The target is YccS, an inner membrane protein of the efflux (PET) family from Enterobacteriaceae, and the sequence used here may be just one domain of it. The site is a long, mostly helical surface, where nonpolar side chains lie among polar and charged ones, with a few loops at its edges.

Target sequence: MFARRDAYNRDAELASVVSNLSTEPRADGAQRETAFRLLCLNHTFTSYISALGAHREKLSTPDILALLDDAVCYVDDALHHTPADEHRVQKSLTSLQSRIQHLEPRADSKEPLVLQQIGLLLALLPEICRLQQRVHAQTE

The starting design is a 70-residue minibinder with two helices: MSIKDKFKKLGKKAYKYLEVAKPYLIEIKKILSSDGDGDGDEKFEKYRKKIKKVFAELMKDLIEILKEED

This is the structural model for those sequences.
Amino acid sequence: MFARRDAYNRDAELASVVSNLSTEPRADGAQRETAFRLLCLNHTFTSYISALGAHREKLSTPDILALLDDAVCYVDDALHHTPADEHRVQKSLTSLQSRIQHLEPRADSKEPLVLQQIGLLLALLPEICRLQQRVHAQTE
Amino acid sequence: MSIKDKFKKLGKKAYKYLEVAKPYLIEIKKILSSDGDGDGDEKFEKYRKKIKKVFAELMKDLIEILKEED
């Protein structure tokens, strides 16, 4: 393994890739950015799921448990919706966000953290879906 | 395969693997409500392994696209 020069060689390789992009129409650059952002949001979303799954203390508030049930339905809807369903999915998100805001001040123990993590997870899906649609549209 | 087709495939793969979230949210709710803790730990580790694999595959695909010439 080449000591310090190994890091330099990786940087030179990246610079070559970027230089080749500069000789191309901007369509490829926009597609690369959209794909990178989609992967970053994917990673963030799965990290929020993992963080939520690390909780082991039982929740005592029935309204928060009901919120979790509805969040599952929302995730399914957001991932599988068509453009005709967009109003329904948006209404569901707004409703869930309002419920979180009302529950958070009255929450005990770890419940405010659980609510915050649910809220972050739900809010990512519209952006992920928008980026997904943009990736498909950029092949027009 | 064109570079645009590779981006389409990457996006579909990323979207498809986000669908693993629903079953694991259901299991997380069971853990938090009152169900068996041992089942939760085993299913949580299965989720972690699958997500780790999906992310590694997606990053590999993206790096491959970034290295290709036009």

All structures and binding changes described here are computational predictions, not experimental observations. Each variant is compared with the template, the best design up to that point. Mutated residues always belong to the binder, and the residues they contact belong to the target.

The first variant has tyrosine in place of Phe7, glutamate in place of Leu32 and glutamine in place of Glu69. Phe7 rests against Gln31, Arg32 and Ala35, Leu32 meets His55 and Leu59, and Glu69 has no stable partner. The combination is predicted to be deleterious. The model cannot place it reliably, and a charge beside the target's Leu59 is one plausible cause.

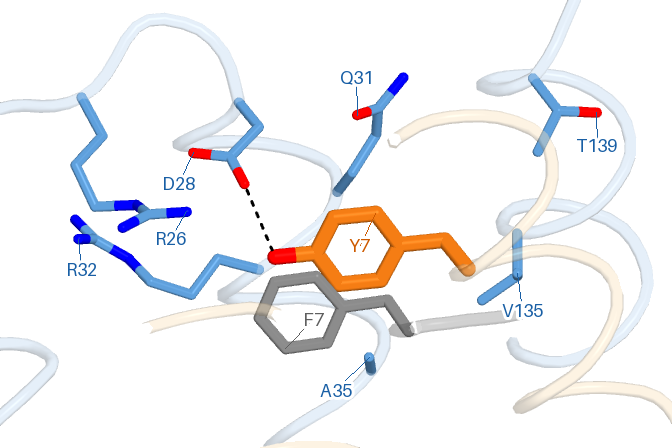
Tyrosine in place of Phe7 near target Gln31, Arg32 and Ala35, with the old side chain gray, the new one orange and target residues blue. The close-ups each come from a single predicted structure, whose polar contacts are dashed; the text goes by what most predictions agree on, which may be fewer bonds.

Next, tryptophan replaces Asp41, glutamine replaces Tyr47 and arginine replaces Asp70. Asp41 forms a salt bridge with Arg56, Tyr47 has no steady contact, and Asp70 lies near the like-charged Glu24. This variant ranks lower, with an uncertain binding mode. Removing the salt bridge may contribute.

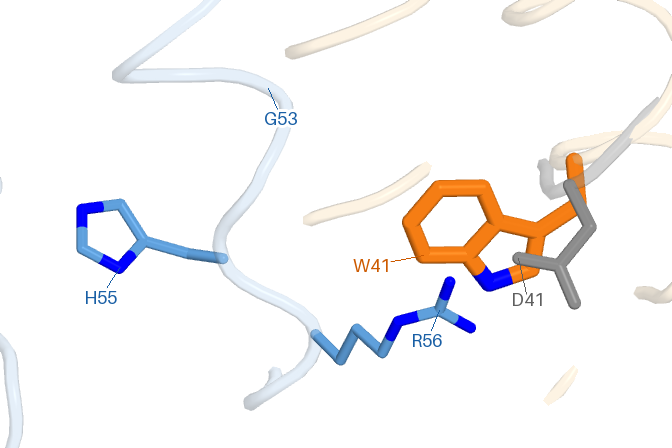
Tryptophan in place of Asp41, with target Gly53, His55 and Arg56.

Phenylalanine in place of Glu19 comes with lysine for Ile51 and methionine for Ile65. Glu19 hydrogen-bonds to His80, Ile51 lies against Thr46, and the backbone of Ile65 bonds to Arg32. The result is a poorer predicted binder. No dependable complex emerges, though lysine seems an awkward substitute at a packed position.

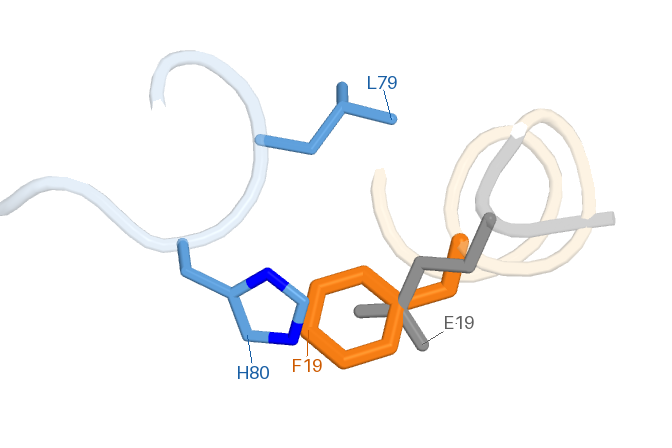
Phenylalanine in place of Glu19, with target Leu79 and His80.

Glutamine then replaces Phe44, which covers Gly53, and histidine replaces Asp70, near Glu24. The pair is predicted to be neutral, and the template stays. Gln44 still covers Gly53 and hydrogen-bonds to its backbone, while His70 grazes Arg26. A few contacts fade elsewhere, so gains and losses may cancel.

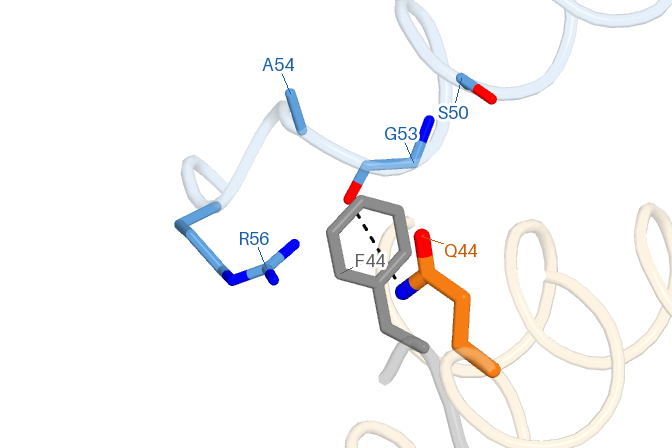
Glutamine in place of Phe44, with target Ser50, Gly53, Ala54 and Arg56.

Another variant puts threonine in place of both Tyr17 and Ser34, and aspartate in place of Glu45. Only Ser34 reaches the target, brushing Lys58. This set is predicted to be beneficial and becomes the template. Thr17 just reaches Asn42, Thr34 still brushes Lys58, and the binder's Glu19 loses its bond to His80. These contacts do not explain the gain.

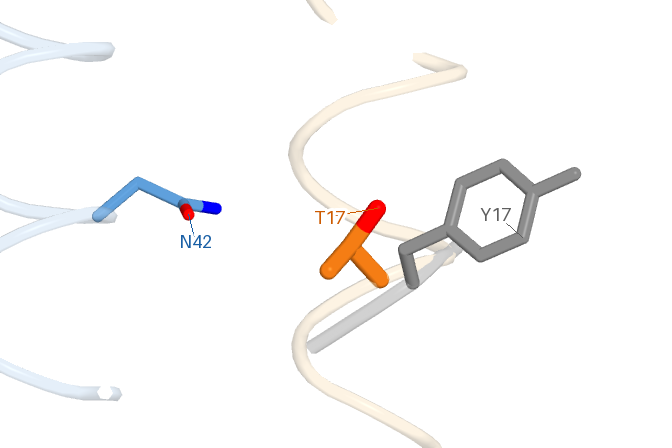
Threonine in place of Tyr17, with target Asn42.

Valine for Ile3 and methionine for Arg48 accompany arginine in place of Leu62. Ile3 skims Arg26 and Asp28, Arg48 sits near the like-charged Arg56, and Leu62 nestles against Ala35 and Leu39. The variant ranks far lower and finds no reliable placement. A long, charged side chain probably suits that nonpolar patch badly.

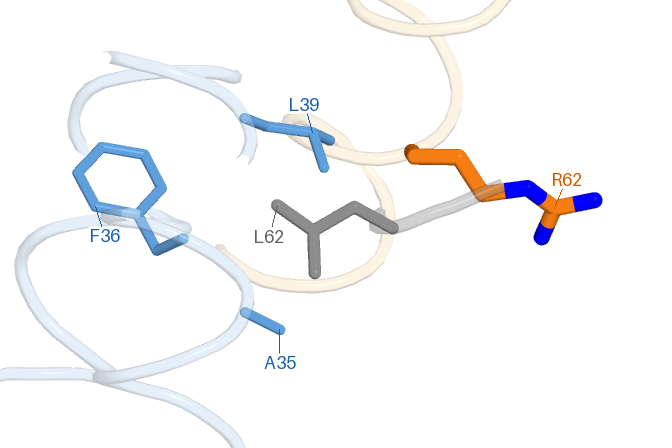
Arginine in place of Leu62, laid onto the earlier design's pose, with target Ala35, Phe36 and Leu39.

Threonine now replaces Lys4, which leans on Thr139, and tyrosine replaces Leu25, which sits against Val75 and Leu121. Together they are predicted to be strongly damaging. The complex is too uncertain to read, but a large ring with a hydroxyl may not fit among those aliphatic side chains.

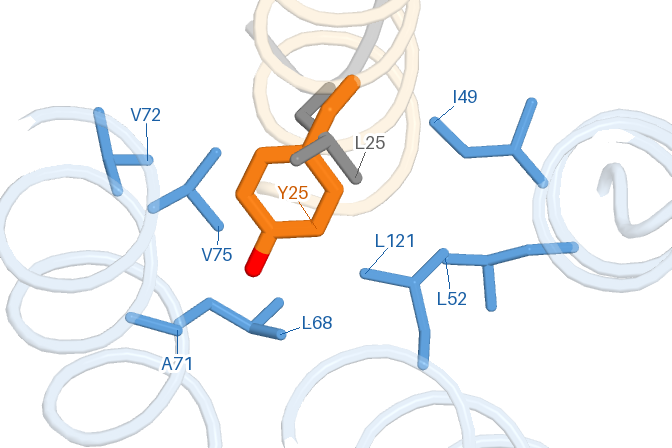
Tyrosine in place of Leu25, with target Ile49, Leu68, Val75 and Leu121.

The next variant has leucine in place of Ile28, which contacts Leu52 and Gly53, and tryptophan in place of Ile31, which contacts Arg56. It is expected to hurt binding. Trp31 adds His55, but Leu28 loses Gly53, and the binder's Leu32 and Phe44 lose His55 and Gly53 respectively. The bulky ring may disturb its neighbors' fit.

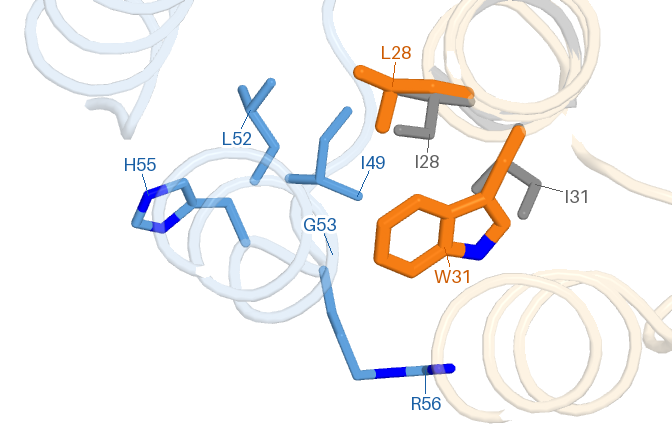
Tryptophan in place of Ile31 and leucine in place of Ile28, with target Leu52, Gly53, His55 and Arg56.

Arginine in place of Lys4, beside Thr139, is paired with tyrosine in place of Leu32, which touches His55 and Leu59 and shares a backbone hydrogen bond with the latter. This is a poorer predicted binder. Arg4 keeps Thr139, and Tyr32 keeps the old contacts, reaches Leu68 and Val114, and bonds to the Leu52 backbone. The added contacts leave the decline unexplained.

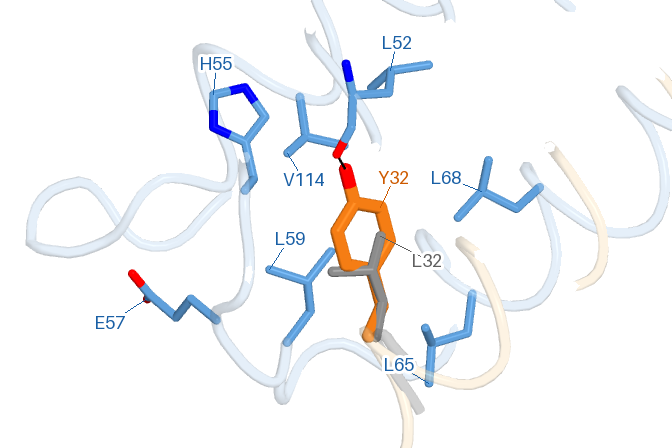
Tyrosine in place of Leu32, with target Leu52, His55, Leu59, Leu68 and Val114.

Phenylalanine then replaces Tyr24, isoleucine replaces Asp35 and tyrosine replaces Ile63. Tyr24 lies against Ile49 and Ile63 against Val17, while Asp35 is a loop residue without a steady partner. The set is predicted to be highly deleterious, and its position on the target is unresolved. Crowding at Val17 or an altered binder loop could be responsible.

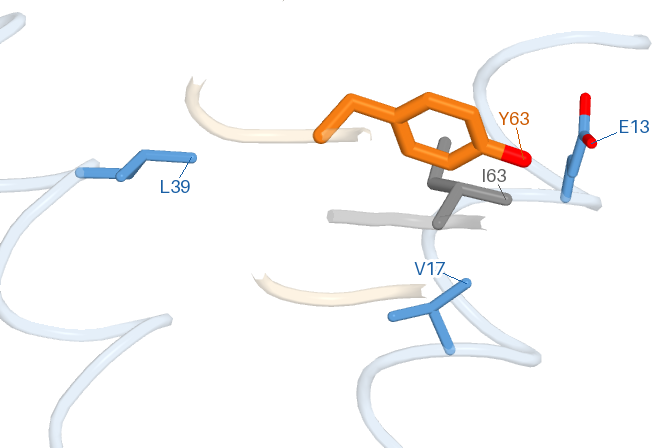
Tyrosine in place of Ile63, laid onto the earlier design's pose, with target Glu13, Val17 and Leu39.

Tyrosine in place of Phe7 returns, now with lysine in place of Glu19. Phe7 contacts Gln31, Arg32 and Ala35, and Glu19 only skims Leu79 and His80. This variant ranks far higher and becomes the template. Tyr7 keeps the same partners, Lys19 settles against Leu79, and the binder's Thr17 gains a hydrogen bond to Asn42. A positive charge may suit the helix bearing the target's Asp76, though neither mutation is tested alone. Tyr7 now seems an unlikely culprit in the first variant.

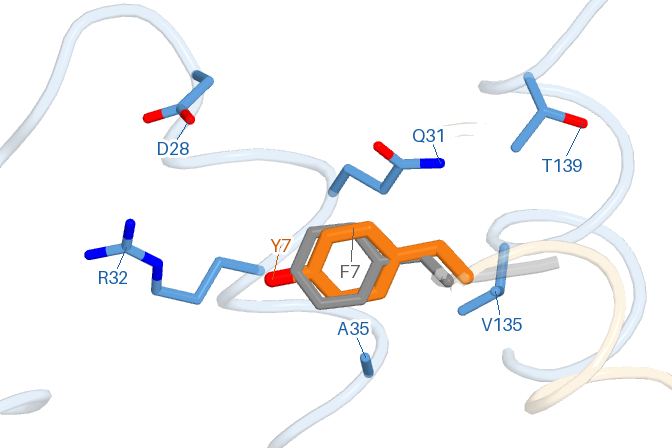
Tyrosine in place of Phe7, with target Asp28, Gln31, Arg32 and Ala35.

Glutamate replaces both Lys12, which has no steady contact, and Asp41, which pairs with Arg56, while valine replaces Leu18, against Phe45 and Leu79. The changes are expected to hurt. Glu12 grazes Gln132 and His136, Glu41 keeps the salt bridge, and Val18 adds Asn42 and Ile128, but the binder's Thr17 loses its bond to Asn42. Valine's weaker preference for helices may also matter.

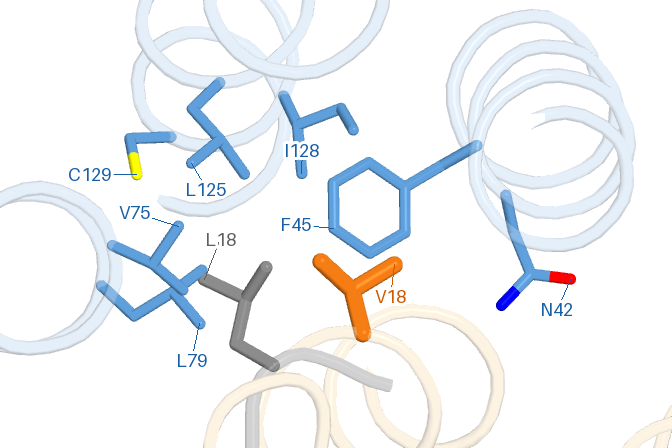
Valine in place of Leu18, with target Asn42, Phe45, Leu79 and Ile128.

Valine in place of Ala21, which faces Phe45, comes with arginine in place of Ile28, over Leu52 and Gly53. The pair is a much poorer predicted binder. Val21 reaches Val75 and Leu125, while Arg28 trades its nonpolar packing there for contact with His55 and hydrogen bonds to the target backbone. The binder's Leu25 and Leu32 each lose a contact, suggesting that the larger side chains unseat the helix.

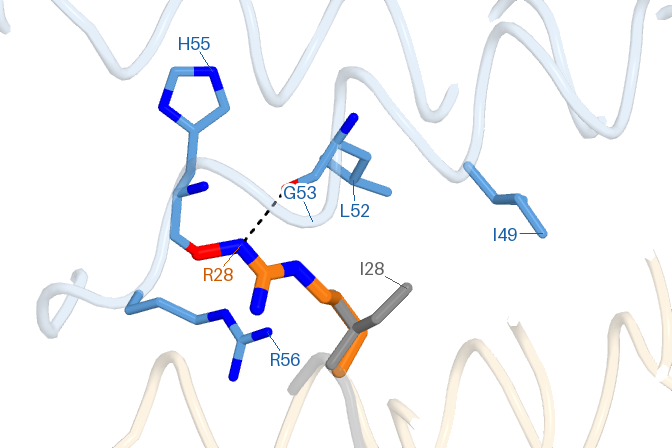
Arginine in place of Ile28, with target Leu52, Gly53, His55 and Arg56.

Arginine for Lys22, phenylalanine for Leu25 and tyrosine for Phe55 are tried together. Lys22 crosses Val72 and pairs with Asp76, Leu25 meets Ile49 and Ala71, and Phe55 meets Leu39 and His43. The variant ranks far lower. Arg22 and Tyr55 keep the old partners, whereas Phe25 shifts to Leu68, Val75, Leu121 and Leu122. As with tyrosine, a ring here may be too large.

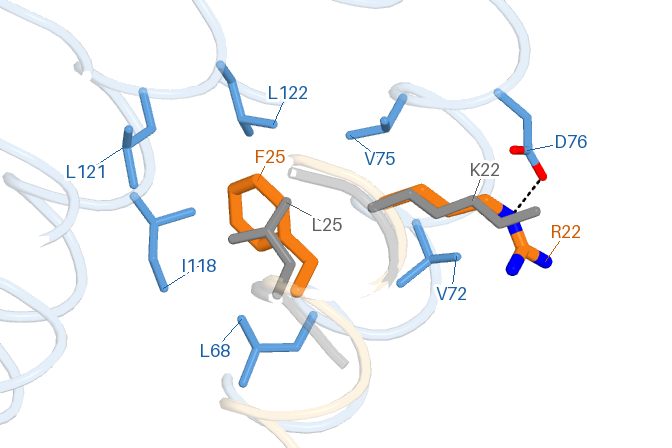
Phenylalanine in place of Leu25 and arginine in place of Lys22, with target Leu68, Val72, Asp76 and Leu121.

Phenylalanine next replaces both Lys4, which skims Gln31 and Thr139, and Leu58, against Leu39, while isoleucine replaces Ala14, against Leu38. This is predicted to be severely damaging, and no trustworthy complex results. Extra bulk at two already packed positions may hold the helices off the target.

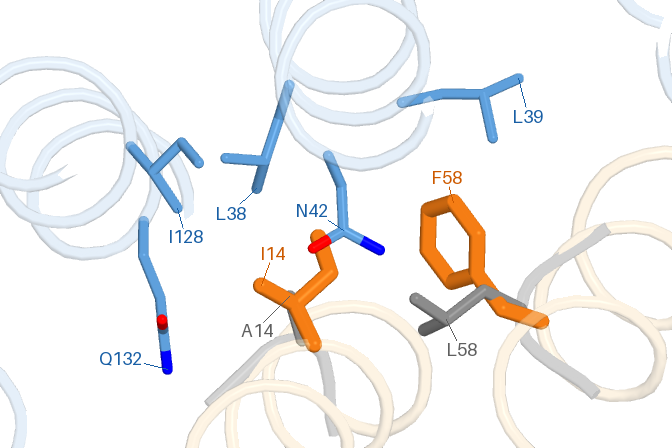
Isoleucine in place of Ala14 and phenylalanine in place of Leu58, with target Leu38, Leu39 and Gln132.

Valine in place of Leu18 reappears, with tyrosine for Leu10 and tryptophan for Lys19. Leu18 contacts Phe45 and Leu79, Leu10 brushes Ala35, and Lys19 lies on Leu79. The combination is predicted to be deleterious. Tyr10 bonds to the backbone of Ala35 and Leu39, Val18 adds Leu125 and Ile128, and Trp19 adds His80. Losing the lysine's charge or the leucine's shape may outweigh these gains.

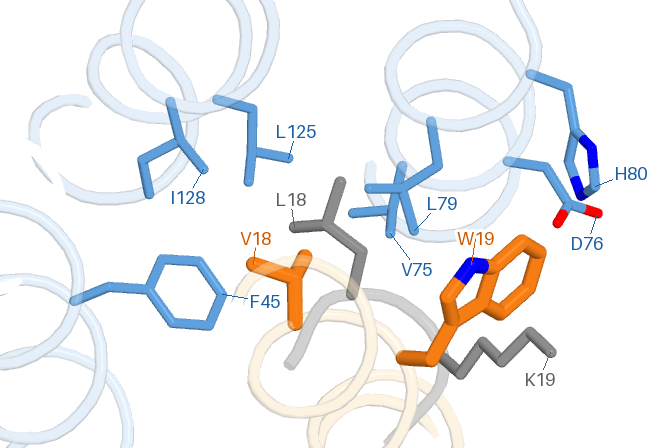
Valine in place of Leu18 and tryptophan in place of Lys19, with target Phe45, Leu79 and His80.

Leucine then replaces Ile31, valine replaces Leu62 and serine replaces Glu68. Ile31 rests on Arg56, Leu62 rests on Phe36 and Leu39, and Glu68 has no stable partner. The set is predicted to be advantageous and is carried forward. Leu31 keeps Arg56 and adds a backbone hydrogen bond to Lys58, Val62 fits against Ala35 and Leu39, and Ser68 makes backbone bonds to Arg26 and Arg32. The binder's Tyr7 now bonds to Asp28 and the Arg32 backbone, although its Asp41 loses the salt bridge. Smaller side chains may let this end of the binder settle closer.

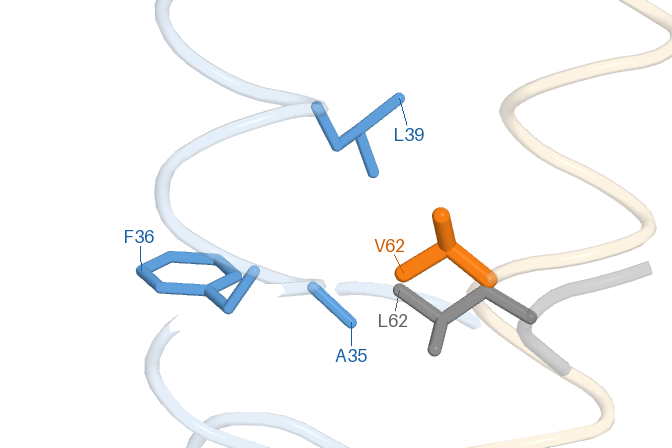
Valine in place of Leu62, with target Ala35, Phe36 and Leu39.

Tyrosine in place of Leu32 is tried again, with glutamine for Ala56 and lysine for Glu69. Leu32 holds His55 and Leu59, Ala56 has no steady contact, and Glu69 grazes Arg26. The variant ranks lower. Tyr32 again reaches Leu52, Leu68 and Val114, Gln56 skims Ala7 and Arg10, and Lys69 pairs with Glu24. However, the binder's Leu25 loses Leu121 and its Leu31 loses the bond to Lys58, so the ring may gain contacts at its neighbors' expense.

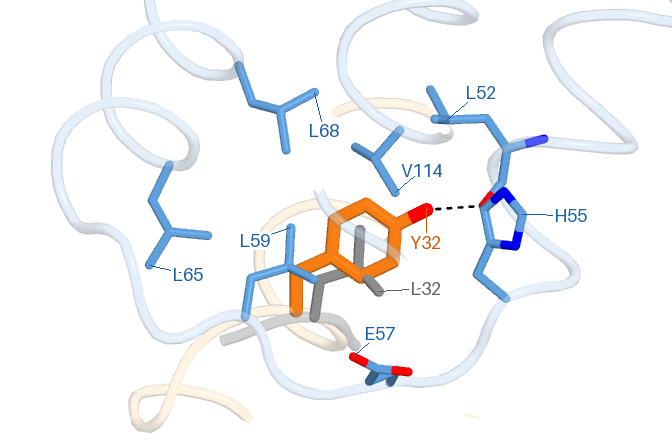
Tyrosine in place of Leu32, with target Leu52, His55, Leu59, Leu68 and Val114.

Asparagine replaces Ala14 and lysine replaces Tyr15, both of which touch Gln132, while aspartate replaces Glu64, which has no steady partner. These mutations are expected to hurt considerably. Asn14 hydrogen-bonds to Gln132 and Lys15 stays against it, but the binder's Leu10, Thr17 and Leu18 lose Val135, Phe45 and Leu125 respectively. The new bond probably cannot repay that lost packing.

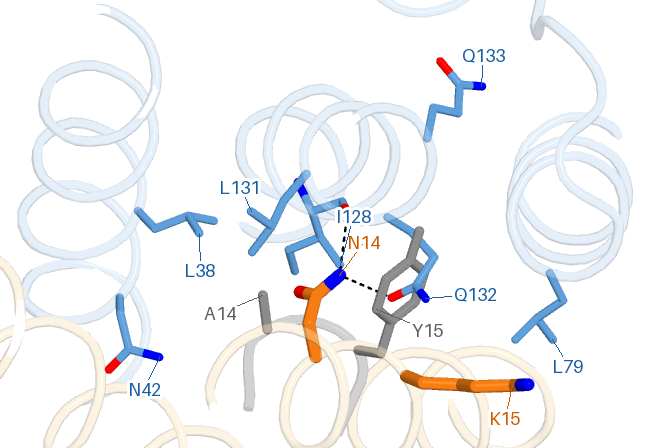
Asparagine in place of Ala14 and lysine in place of Tyr15, with target Leu38, Leu79, Ile128 and Gln132.

The best design is the template that acquired Leu31, Val62 and Ser68, having already gained Thr17, Thr34 and Asp45, then Tyr7 and Lys19. It is a far better predicted binder than the start, and its interface is modelled with confidence.

Final sequence: MSIKDKYKKLGKKAYKTLKVAKPYLIEIKKLLSTDGDGDGDEKFDKYRKKIKKVFAELMKDVIEILKSED

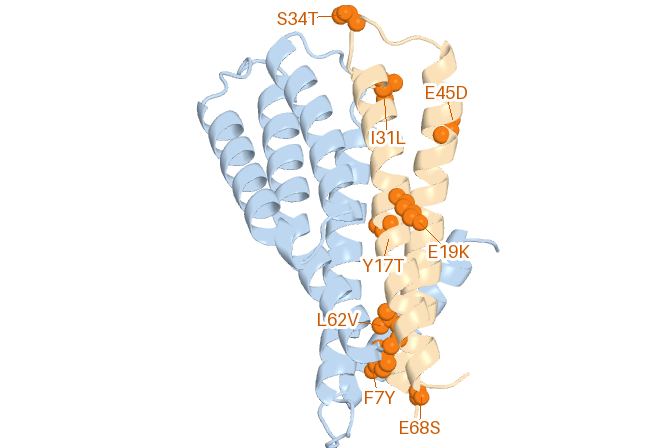
The final complex, with the target pale blue, the binder pale orange and side chains that differ from the start as orange spheres.

The predictions favor a snug, largely aliphatic face on the binder's first helix: Leu18 and Ala21 against the target's Phe45, Leu25 against Ile49 and Leu121, Ile28 over Leu52 and Gly53, and Leu32 against His55 and Leu59. On the second helix, the binder's Phe55, Leu58 and Val62 surround the target's Leu39. Polar contacts complete the fit, with the binder's Lys22, Lys29 and Lys67 pairing with Asp76, Asp69 and Glu13, its Tyr7 and Thr17 bonding to Asp28 and Asn42, and its backbone engaging Arg26, Arg32, Lys58 and Leu59. Lysine at binder position 19 accompanies the largest predicted gain.

Because mutations came in groups, the cautions are inferences. On the binder, the predictions disfavor rings at 19, 25, 31 and 32, charges at 28, 32 and 62, valine at 18, and side chains larger than alanine at 14 and 21. Added contacts often come with a lower rank, so the better guide is whether a side chain fits while leaving its neighbors' packing intact.